A lysine on a surface helix offered a positive charge amid the largely uncharged side chains of this binding site. The target was a stress-response A/B barrel domain-containing protein from Alcaligenaceae, possibly just one domain of it, and the binder was a nanobody. All structures and binding effects here were predicted by a model, so experiments might tell a different story.

Target sequence: MFRHIVMLSFHHPLPPGDHDEIVRMCQTIQNELAGVLELRFVTNSSDRAHSYTHAFVADFVDAAAHDEYQQAPAHLPLKQKISTLARQLIVLDYEA

Starting nanobody: EVQLVESGGGLVQAGGSLRLSCVASGITIRNSDLAWYRQPPGNERDWVATIFDTYTFYADSVKGRFTVSRDNAKNTLYLQMNSLEPEDTATYYCWDLDRGIWGQGTLVTVSS

Structure prediction before any mutation:
């Protein structure tokens, strides 16, 4: 299993409509790509979050499934949406 | 280390054109997901354009006037800005989405 975590900060507080759309995009990707076991968009509830208010937490069957996700047309709408909103990101990837 | 350096900013009359450059080092931009942002004086950074592989996307306010492109041989991202208006005055930044890295910015001033 390959885990992919992306911690994000945004230029502005994320509007509820944008939050909901990102959640829907995650569900669509998970439904369309069999190698995506789970893809979640979560709010960071830590008092040590600094500016990283949100995260993607994703599980893939293996590293090859993660590579396929990165190249998949189903991922493009989410990447485009994030490119218009995100200020900074930090990525953690590992195999379990 | 990954570094992005913008250039090509300056003073231009309304209706004019400029081409901004963002030279990358420490990465090969051919496969990088990259974006242009701008920060008007006294305001927040606003998204301008994004390039993923061969896909390009633009903010409504610049669509039809601005074109993002890359030159892999020069490891350089470009922003061609046409029909410039005073509202386009800003510091322009390039951003590497994959690594979360910003350039230092280049100032564009559009006078009426």
């Amino acid at each position: 299993m390959f885990r992919h975590i992306v911690m994000l900060s945004f230029h502005h507080p994320l509007p509820p409509g944008d939050h909901d759309e990102i959640v829907r995009m995650c569900q669509t990707i998970q439904n369309e790509l069999a190698g995506v076991l789970e893809l979640r968009f979560v709010t960071n509830s830590s008092d040590r979050a600094h500016s990283y208010t949100h995260a993607f937490v994703a599980d893939f069957v293996d590293a090859a499934a993660h590579d396929e996700y990165q190249q998949a047309p189903a991922h493009l709408p989410l990447k485009q949406k994030i490119s218009t909103l995100a200020r900074q990101l930090i990525v953690l990837d590992y195999e379990a | 280390e990954v570094q992005l350096v913008e250039s090509g900013g300056g003073l231009v009359q309304a209706g004019g054109s400029l081409r901004l450059s963002c030279v990358a080092s420490g990465i090969t931009i051919r496969n990088s997901d990259l974006a242009w942002y701008r920060q008007p004086p006294g305001n927040e950074r606003d998204w301008v354009a994004t390039i993923f592989d061969t896909y390009t996307f633009y903010a409504d306010s610049v669509k039809g006037r601005f074109t993002v492109s890359r030159d892999n041989a020069k490891n350089t991202l470009y922003l061609q800005m046409n029909s410039l208006e005073p509202e386009d005055t800003a510091t322009y930044y390039c951003w590497d989405l994959d690594r979360g890295i910003w350039g230092q910015g280049t100032l564009v001033t559009v006078s009426s």

Residues are numbered sequentially along each chain, without an antibody numbering scheme. At the start, the lysine, target Lys79, formed a salt bridge with the nanobody's Asp33 in CDR1. CDR2 lay against the target's Leu76, Lys79, Gln80 and Ser83, while CDR3 reached Ser83 and Ala86. Framework aromatics met target His11, Thr84 and the backbone of Ser83 and Arg87. In each round, a script made swaps in the incumbent, the best design so far.

## Round 1: positions 57 and 97

The nanobody's phenylalanine 57 was changed to valine, and leucine 97 to phenylalanine. Phe57, in CDR2, had rested against target Gln80, and Leu97, in CDR3, against Ser83.

The variant scored far below the starting design, which remained the incumbent. No reliable binding pose emerged. Lost surface at 57 or added bulk at 97 could have been responsible, but the paired swaps could not be separated.

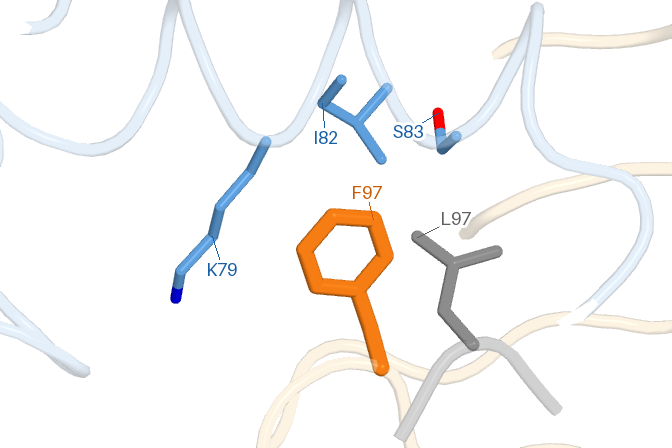
Leucine 97 to phenylalanine near target Lys79, Ile82 and Ser83, with the old side chain gray, the new one orange and target residues blue. Throughout, dashed lines are the polar contacts of just the one model drawn; the text counts only contacts that most of the models share.

## Round 2: positions 57 and 98

Phenylalanine 57 to tyrosine was paired with aspartate 98 to histidine. Phe57 had contacted target Gln80, while Asp98, in CDR3, only grazed Leu89.

Predicted binding was improved, and both swaps were carried forward. Tyr57 kept the Gln80 contact, and His98 brushed the target's Gln70, Leu89 and Val91. A hydroxyl may have suited the polar glutamine, or removing a negative charge near hydrophobic strand residues may have helped. Neither swap could be credited alone.

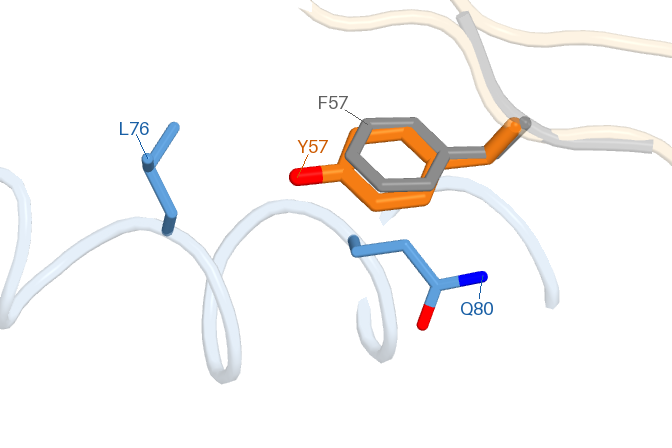
Phenylalanine 57 to tyrosine, beside target Leu76 and Gln80.

## Round 3: position 33

The swap was aspartate 33 to tyrosine, in CDR1. The aspartate had lain against target Lys79 and formed a salt bridge with it.

This was a much poorer predicted binder and was dropped. The model could not place it with confidence. Tyrosine has no negative charge to pair with the lysine, which was probably the main cost.

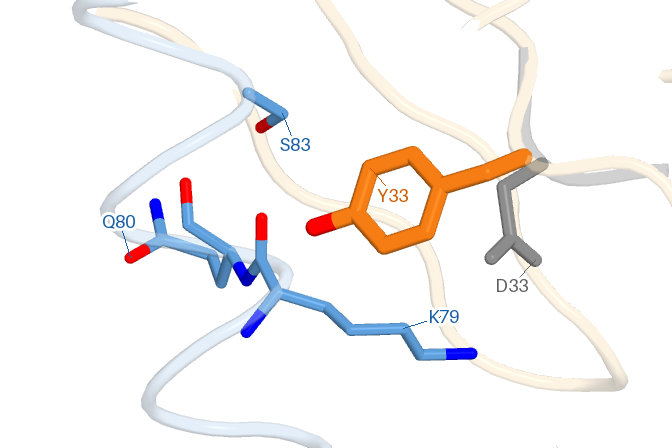
Aspartate 33 to tyrosine, laid onto the incumbent's pose near target Lys79, Gln80 and Ser83.

## Round 4: position 100

In CDR3, glycine 100 to tryptophan came next. The glycine had made only glancing contact with Leu89, on a target strand.

Predicted affinity was far lower, so the incumbent stayed. No dependable pose was found. A glycine near the target can mark either room to fill or a tight fit, and here the large indole probably had nowhere to go.

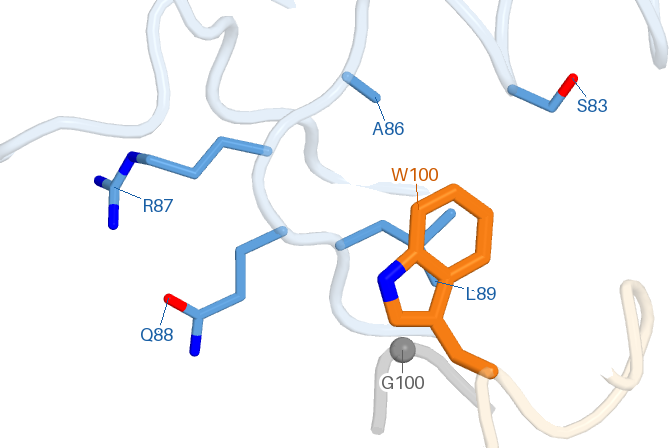
Glycine 100 to tryptophan, with target Ser83 and the stretch from Ala86 to Leu89.

## Round 5: positions 52 and 55

Two CDR2 swaps came together: phenylalanine 52 to tyrosine and tyrosine 55 to glutamate. Phe52 had nestled among target Leu76, Lys79, Gln80 and Ser83, and Tyr55 had leaned on Leu76.

The pair was predicted to destabilize the complex severely and was discarded. Its pose was uncertain. Both swaps added polarity near a leucine, so either might have disturbed the packing.

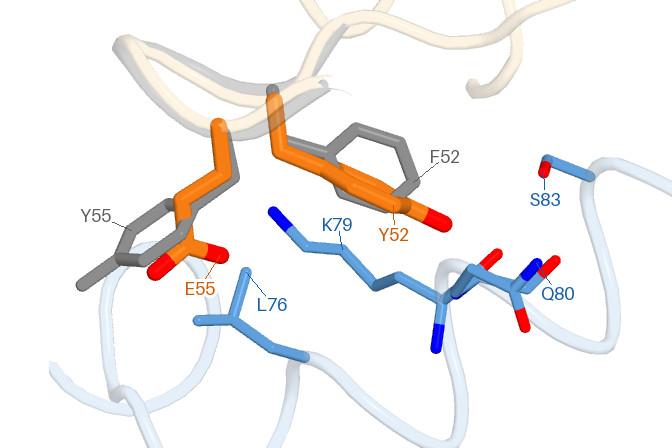
Phenylalanine 52 to tyrosine and tyrosine 55 to glutamate, laid onto the incumbent's pose near target Leu76, Lys79, Gln80 and Ser83.

## Round 6: position 100

Glycine 100 to threonine placed a short, branched alcohol where the nanobody had just skimmed target Leu89.

It scored below the incumbent and was not kept. Thr100 sat against Leu89 and hydrogen-bonded to its backbone, but the framework's Trp102 lost its packing against target Arg87. The branch may have nudged the neighboring chain out of place, costing more than the new bond returned.

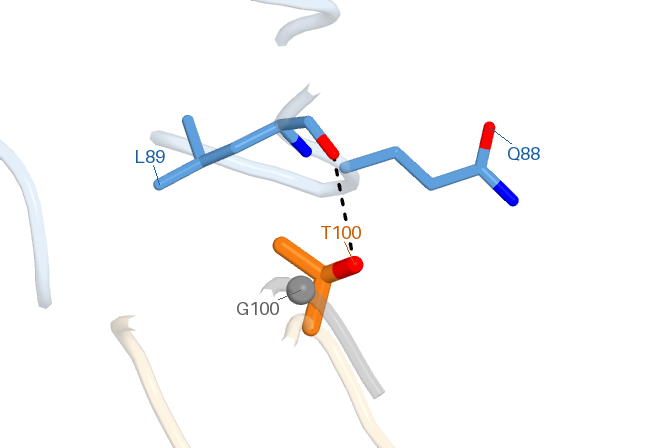
Glycine 100 to threonine, beside target Gln88 and Leu89.

## Round 7: position 31

This round tested asparagine 31 to histidine, at a CDR1 position with no consistent target contact.

Predicted binding was essentially unchanged, and Asn31 stayed. The histidine did not engage the target either, which probably explained the indifference. Elsewhere, the nanobody's Trp95 gained contact with target Ser83, to no evident benefit.

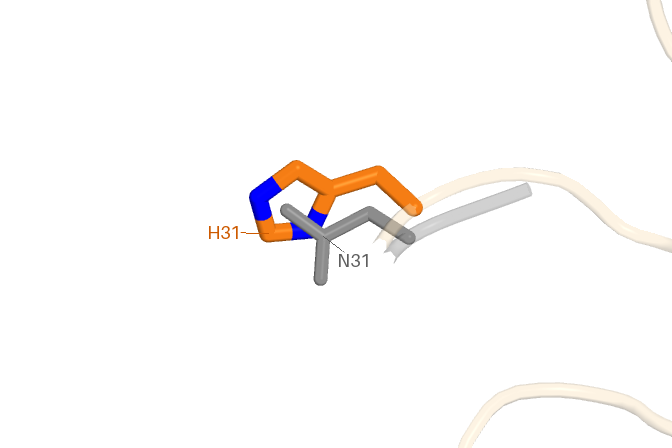
Asparagine 31 to histidine, with no target residue close enough to be drawn.

## Round 8: positions 57 and 97

Tyrosine 57 to phenylalanine was combined with leucine 97 to phenylalanine. The old side chains had touched target Gln80 and Ser83, respectively.

The result was a far poorer predicted binder, and neither swap was retained. Phe57 still met Gln80, but Phe97 only grazed Ser83 and Leu89. The nanobody's Arg45 gained a backbone hydrogen bond with target His11, Trp47 reached Ser83, and His98 hydrogen-bonded to Gln70, while Trp102 lost His11. Such scattered changes suggested a shifted, less favorable fit, though neither swap could be singled out.

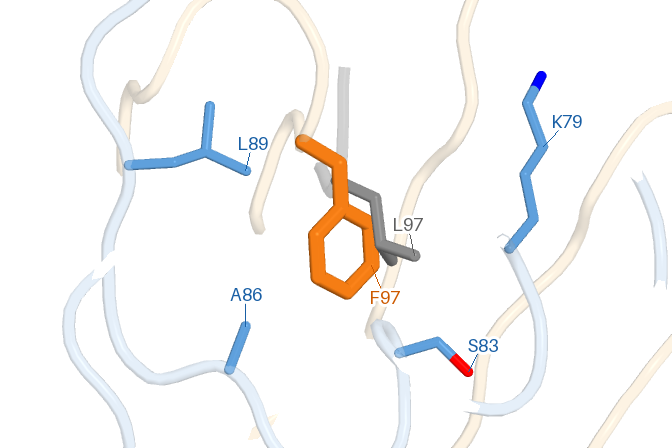
Leucine 97 to phenylalanine, with target Lys79, Ser83, Ala86 and Leu89.

## Round 9: position 100

Glycine 100 to serine placed a short, unbranched alcohol at the point of light contact with target Leu89.

Predicted affinity was higher, and the variant became the incumbent. Ser100 lay against target Gln88 and Leu89, hydrogen-bonding to Gln88 and to the Leu89 backbone. The nanobody's Trp95 also picked up Ser83. Serine apparently supplied the same backbone bond as threonine without the crowding of an extra methyl group.

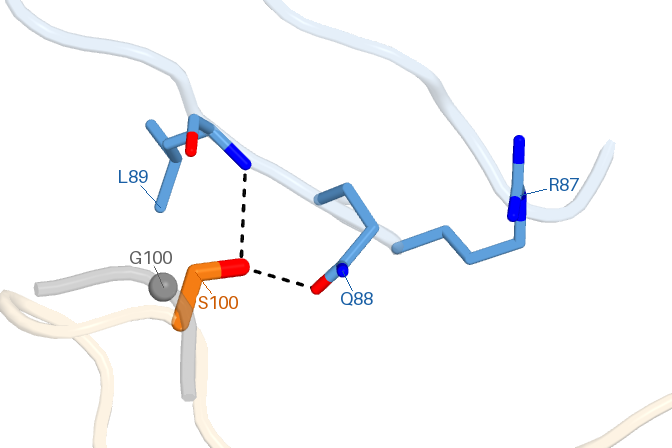
Glycine 100 to serine, with target Arg87, Gln88 and Leu89.

## Round 10: position 52

Phenylalanine 52 to tyrosine was now tried alone. In the incumbent, this ring pressed against target Lys79, Gln80 and Ser83.

Predicted binding was sharply reduced, and the swap was rejected. The model found no convincing pose. One hydroxyl was enough, perhaps because it lengthened a tightly enclosed side chain or was buried without a partner. This swap could have accounted for round 5, leaving the effect of Glu55 unknown.

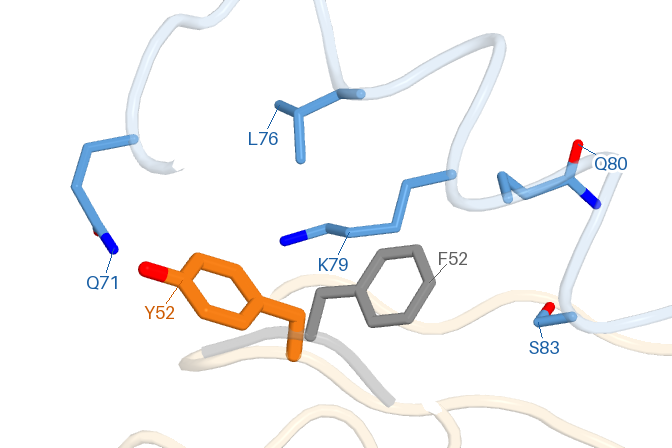
Phenylalanine 52 to tyrosine, laid onto the incumbent's pose among target Gln71, Leu76, Lys79, Gln80 and Ser83.

## Round 11: position 32

Serine 32 to glycine removed a CDR1 side chain that had no persistent contact with the target.

The variant scored about level with the incumbent, which kept its serine. Gly32 also stayed clear of the target. Although it adjoined the salt-bridging Asp33, this position seemed to contribute little.

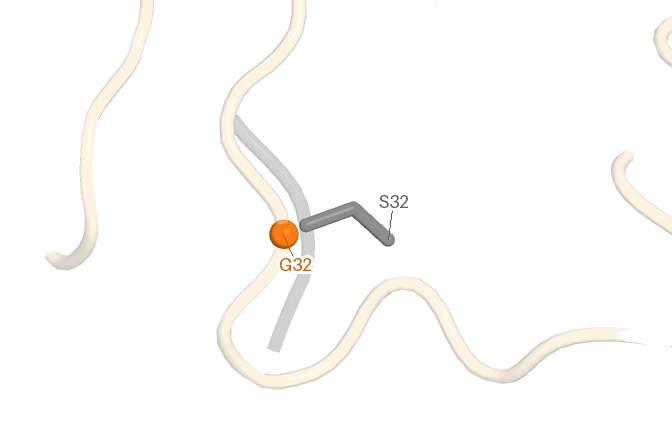
Serine 32 to glycine, with no target residue near enough to be shown.

## Round 12: position 52

The next swap was phenylalanine 52 to leucine, replacing the CDR2 ring that sat against target Lys79, Gln80 and Ser83.

It was predicted to stabilize the complex and was carried forward. Leu52 fitted against Leu76, Lys79 and Gln80. A compact hydrophobe probably matched the target's leucine and the carbon stems of the lysine and glutamine better than a flat ring did. Limited room would also explain the tyrosine result.

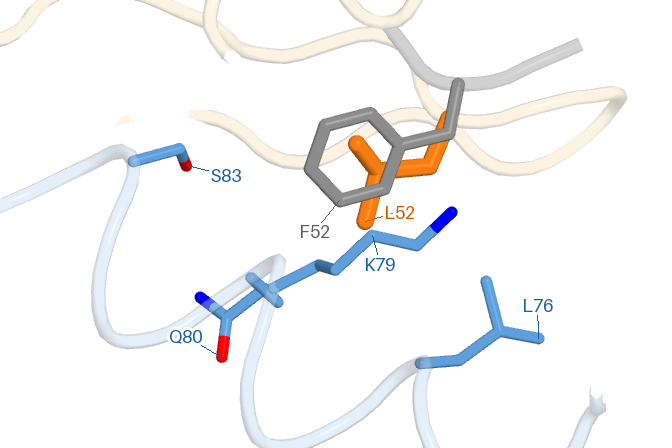
Phenylalanine 52 to leucine, among target Leu76, Lys79, Gln80 and Ser83.

## Round 13: position 55

Tyrosine 55 to asparagine shortened the CDR2 side chain resting on target Leu76.

Predicted affinity hardly moved, and Tyr55 was retained. Asn55 only brushed Leu76, and the nanobody's Trp95 lost its contact with Ser83. The tyrosine's packing seemed dispensable, possibly because Leu52 also covered Leu76.

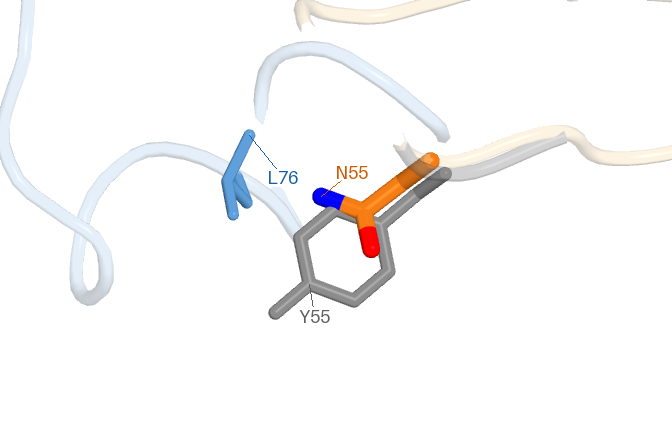
Tyrosine 55 to asparagine, beside target Leu76.

## Round 14: position 97

Leucine 97 to tryptophan followed. By this stage, the CDR3 leucine lay against target Lys79.

The variant scored far below the incumbent and was set aside. It had no trustworthy pose. The indole was probably too large for the space beside the target helix.

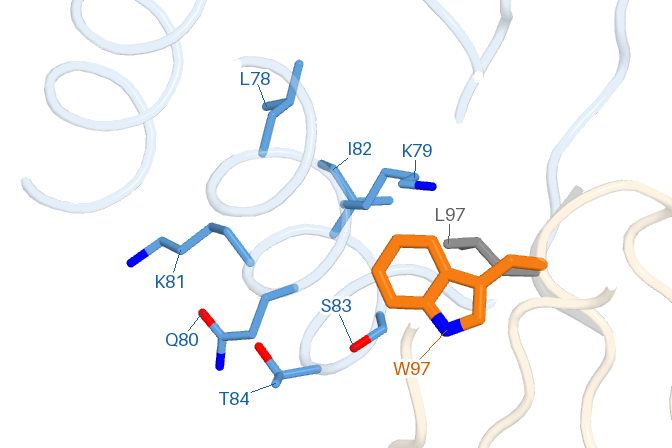
Leucine 97 to tryptophan, laid onto the incumbent's pose along target residues Leu78 to Thr84.

## Round 15: position 100

Serine 100 to phenylalanine replaced the side chain that touched target Leu89 and hydrogen-bonded to its backbone.

Predicted binding was greatly reduced, so the serine stayed. The model did not settle on a pose. Phenylalanine removed the hydroxyl and, like tryptophan before it, probably overfilled the space beside the strand.

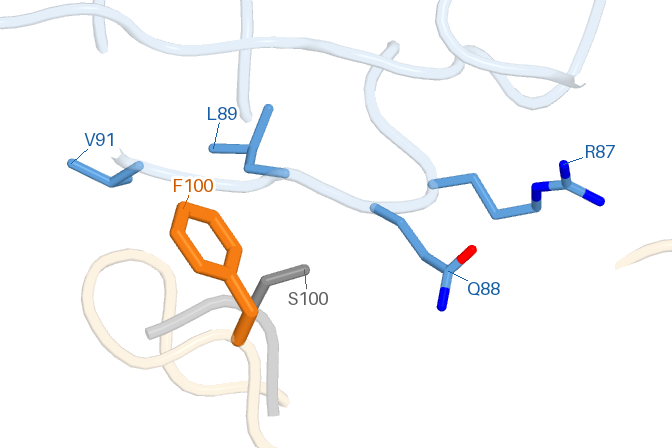
Serine 100 to phenylalanine, with target Arg87, Gln88, Leu89 and Val91.

## Round 16: position 100

Serine 100 to valine was tested at the same spot, where the serine packed against target Leu89 and bonded to its backbone.

Valine made a much poorer predicted binder and was dropped. It contacted Gln88 and Leu89, but the hydrogen bond was gone, and the nanobody's Trp95 lost Ser83. It likely combined threonine's awkward branching with an inability to satisfy the target's polar backbone.

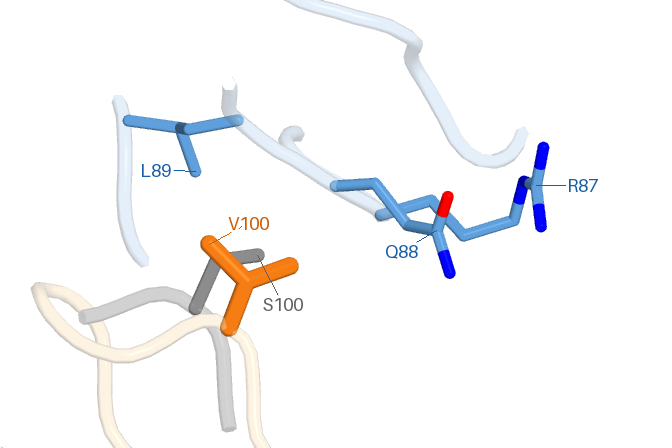
Serine 100 to valine, with target Arg87, Gln88 and Leu89.

## Round 17: position 33

Aspartate 33 to threonine put a small, neutral side chain in place of the salt-bridge partner of target Lys79.

Predicted affinity was far lower, and Asp33 remained. No credible pose was obtained. Because threonine is close to aspartate in size, the lost charge was a likelier explanation than bulk.

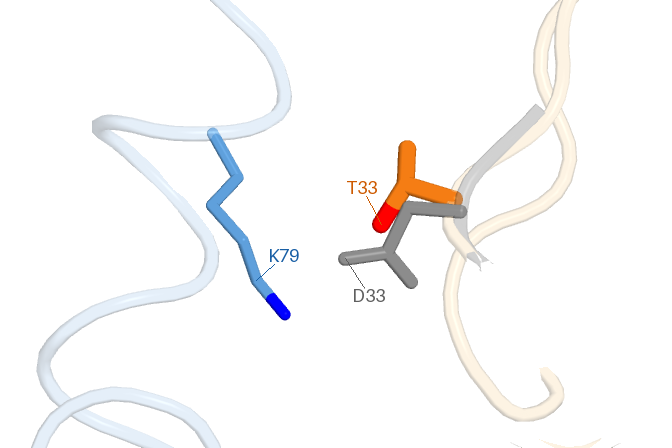
Aspartate 33 to threonine, laid onto the incumbent's pose beside target Lys79.

## Round 18: position 33

Aspartate 33 to tryptophan set a large aromatic where the carboxylate had paired with target Lys79.

The swap was predicted to destabilize the complex greatly and was not adopted. The binding pose was again unresolved. An indole can interact favorably with a lysine's positive charge, but here it apparently could not replace the salt bridge.

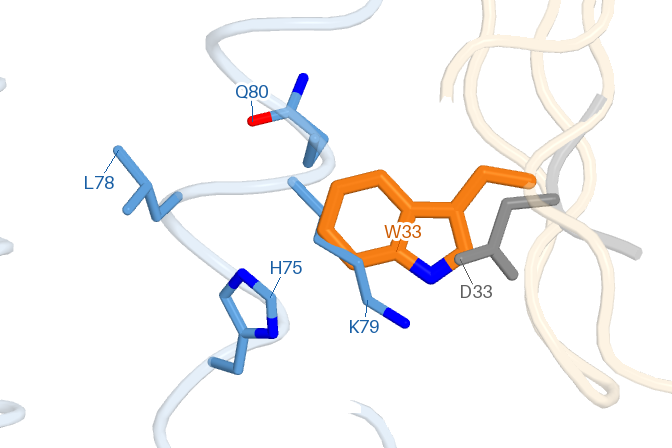
Aspartate 33 to tryptophan, laid onto the incumbent's pose near target His75, Leu78, Lys79 and Gln80.

## Round 19: position 97

Leucine 97 to phenylalanine was tested by itself, replacing the CDR3 side chain that rested on target Lys79.

It scored below the incumbent, which kept Leu97. Phe97 contacted Lys79, Ile82 and Ser83, but the nanobody's Asp33 no longer packed against Lys79. The ring may have crowded that pairing. This swap could also have contributed to the larger losses in rounds 1 and 8, although those backgrounds differed.

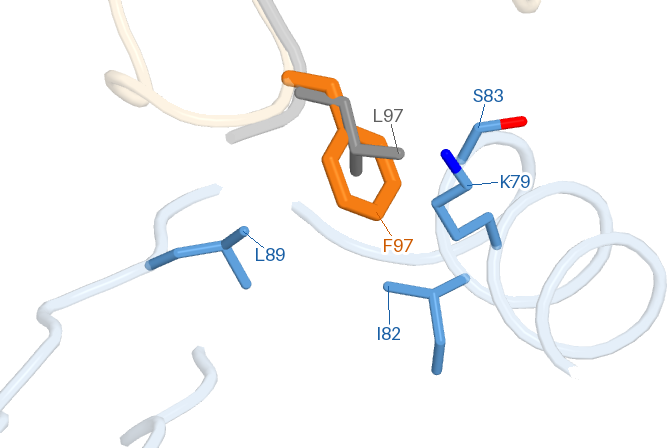
Leucine 97 to phenylalanine, with target Lys79, Ile82, Ser83 and Leu89.

## The resulting design and its site

The best design overall came from round 12 and carried Leu52, Tyr57, His98 and Ser100. It was a far better predicted binder than the starting nanobody, with a confidently modelled interface.

Final nanobody: EVQLVESGGGLVQAGGSLRLSCVASGITIRNSDLAWYRQPPGNERDWVATILDTYTYYADSVKGRFTVSRDNAKNTLYLQMNSLEPEDTATYYCWDLHRSIWGQGTLVTVSS

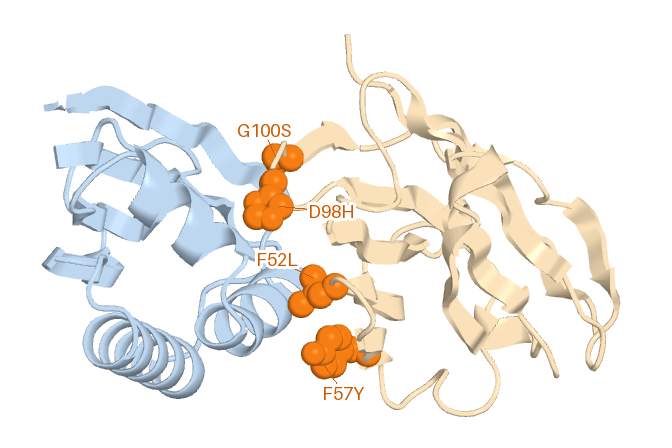
The whole final complex, with the target pale blue, the nanobody pale orange and side chains that differ from the start as orange spheres.

Several contacts were never tested by swaps. The nanobody's Tyr37, Arg45 and Trp102 gathered around target His11, Glu44 met His12, Trp47 covered Thr84, and Trp95 lay against Ser83 and Ala86. Thr50 hydrogen-bonded to Ser83, while Tyr37 and Trp102 bonded to the backbone of Ser83 and Arg87, respectively.

Around that base, the predictions favored aspartate at binder position 33, opposite target Lys79, and leucine at both 52 and 97, against the same helix. At 100 they favored serine, small and unbranched, with a hydroxyl for the backbone of target Leu89. Tyr57, on Gln80, and His98 were supported only as a pair, while positions 31, 32 and 55 tolerated the single swaps tried. The predictions argued against losing the charge at 33, against tyrosine at 52, against aromatic rings at 97, and against branched or bulky side chains at 100.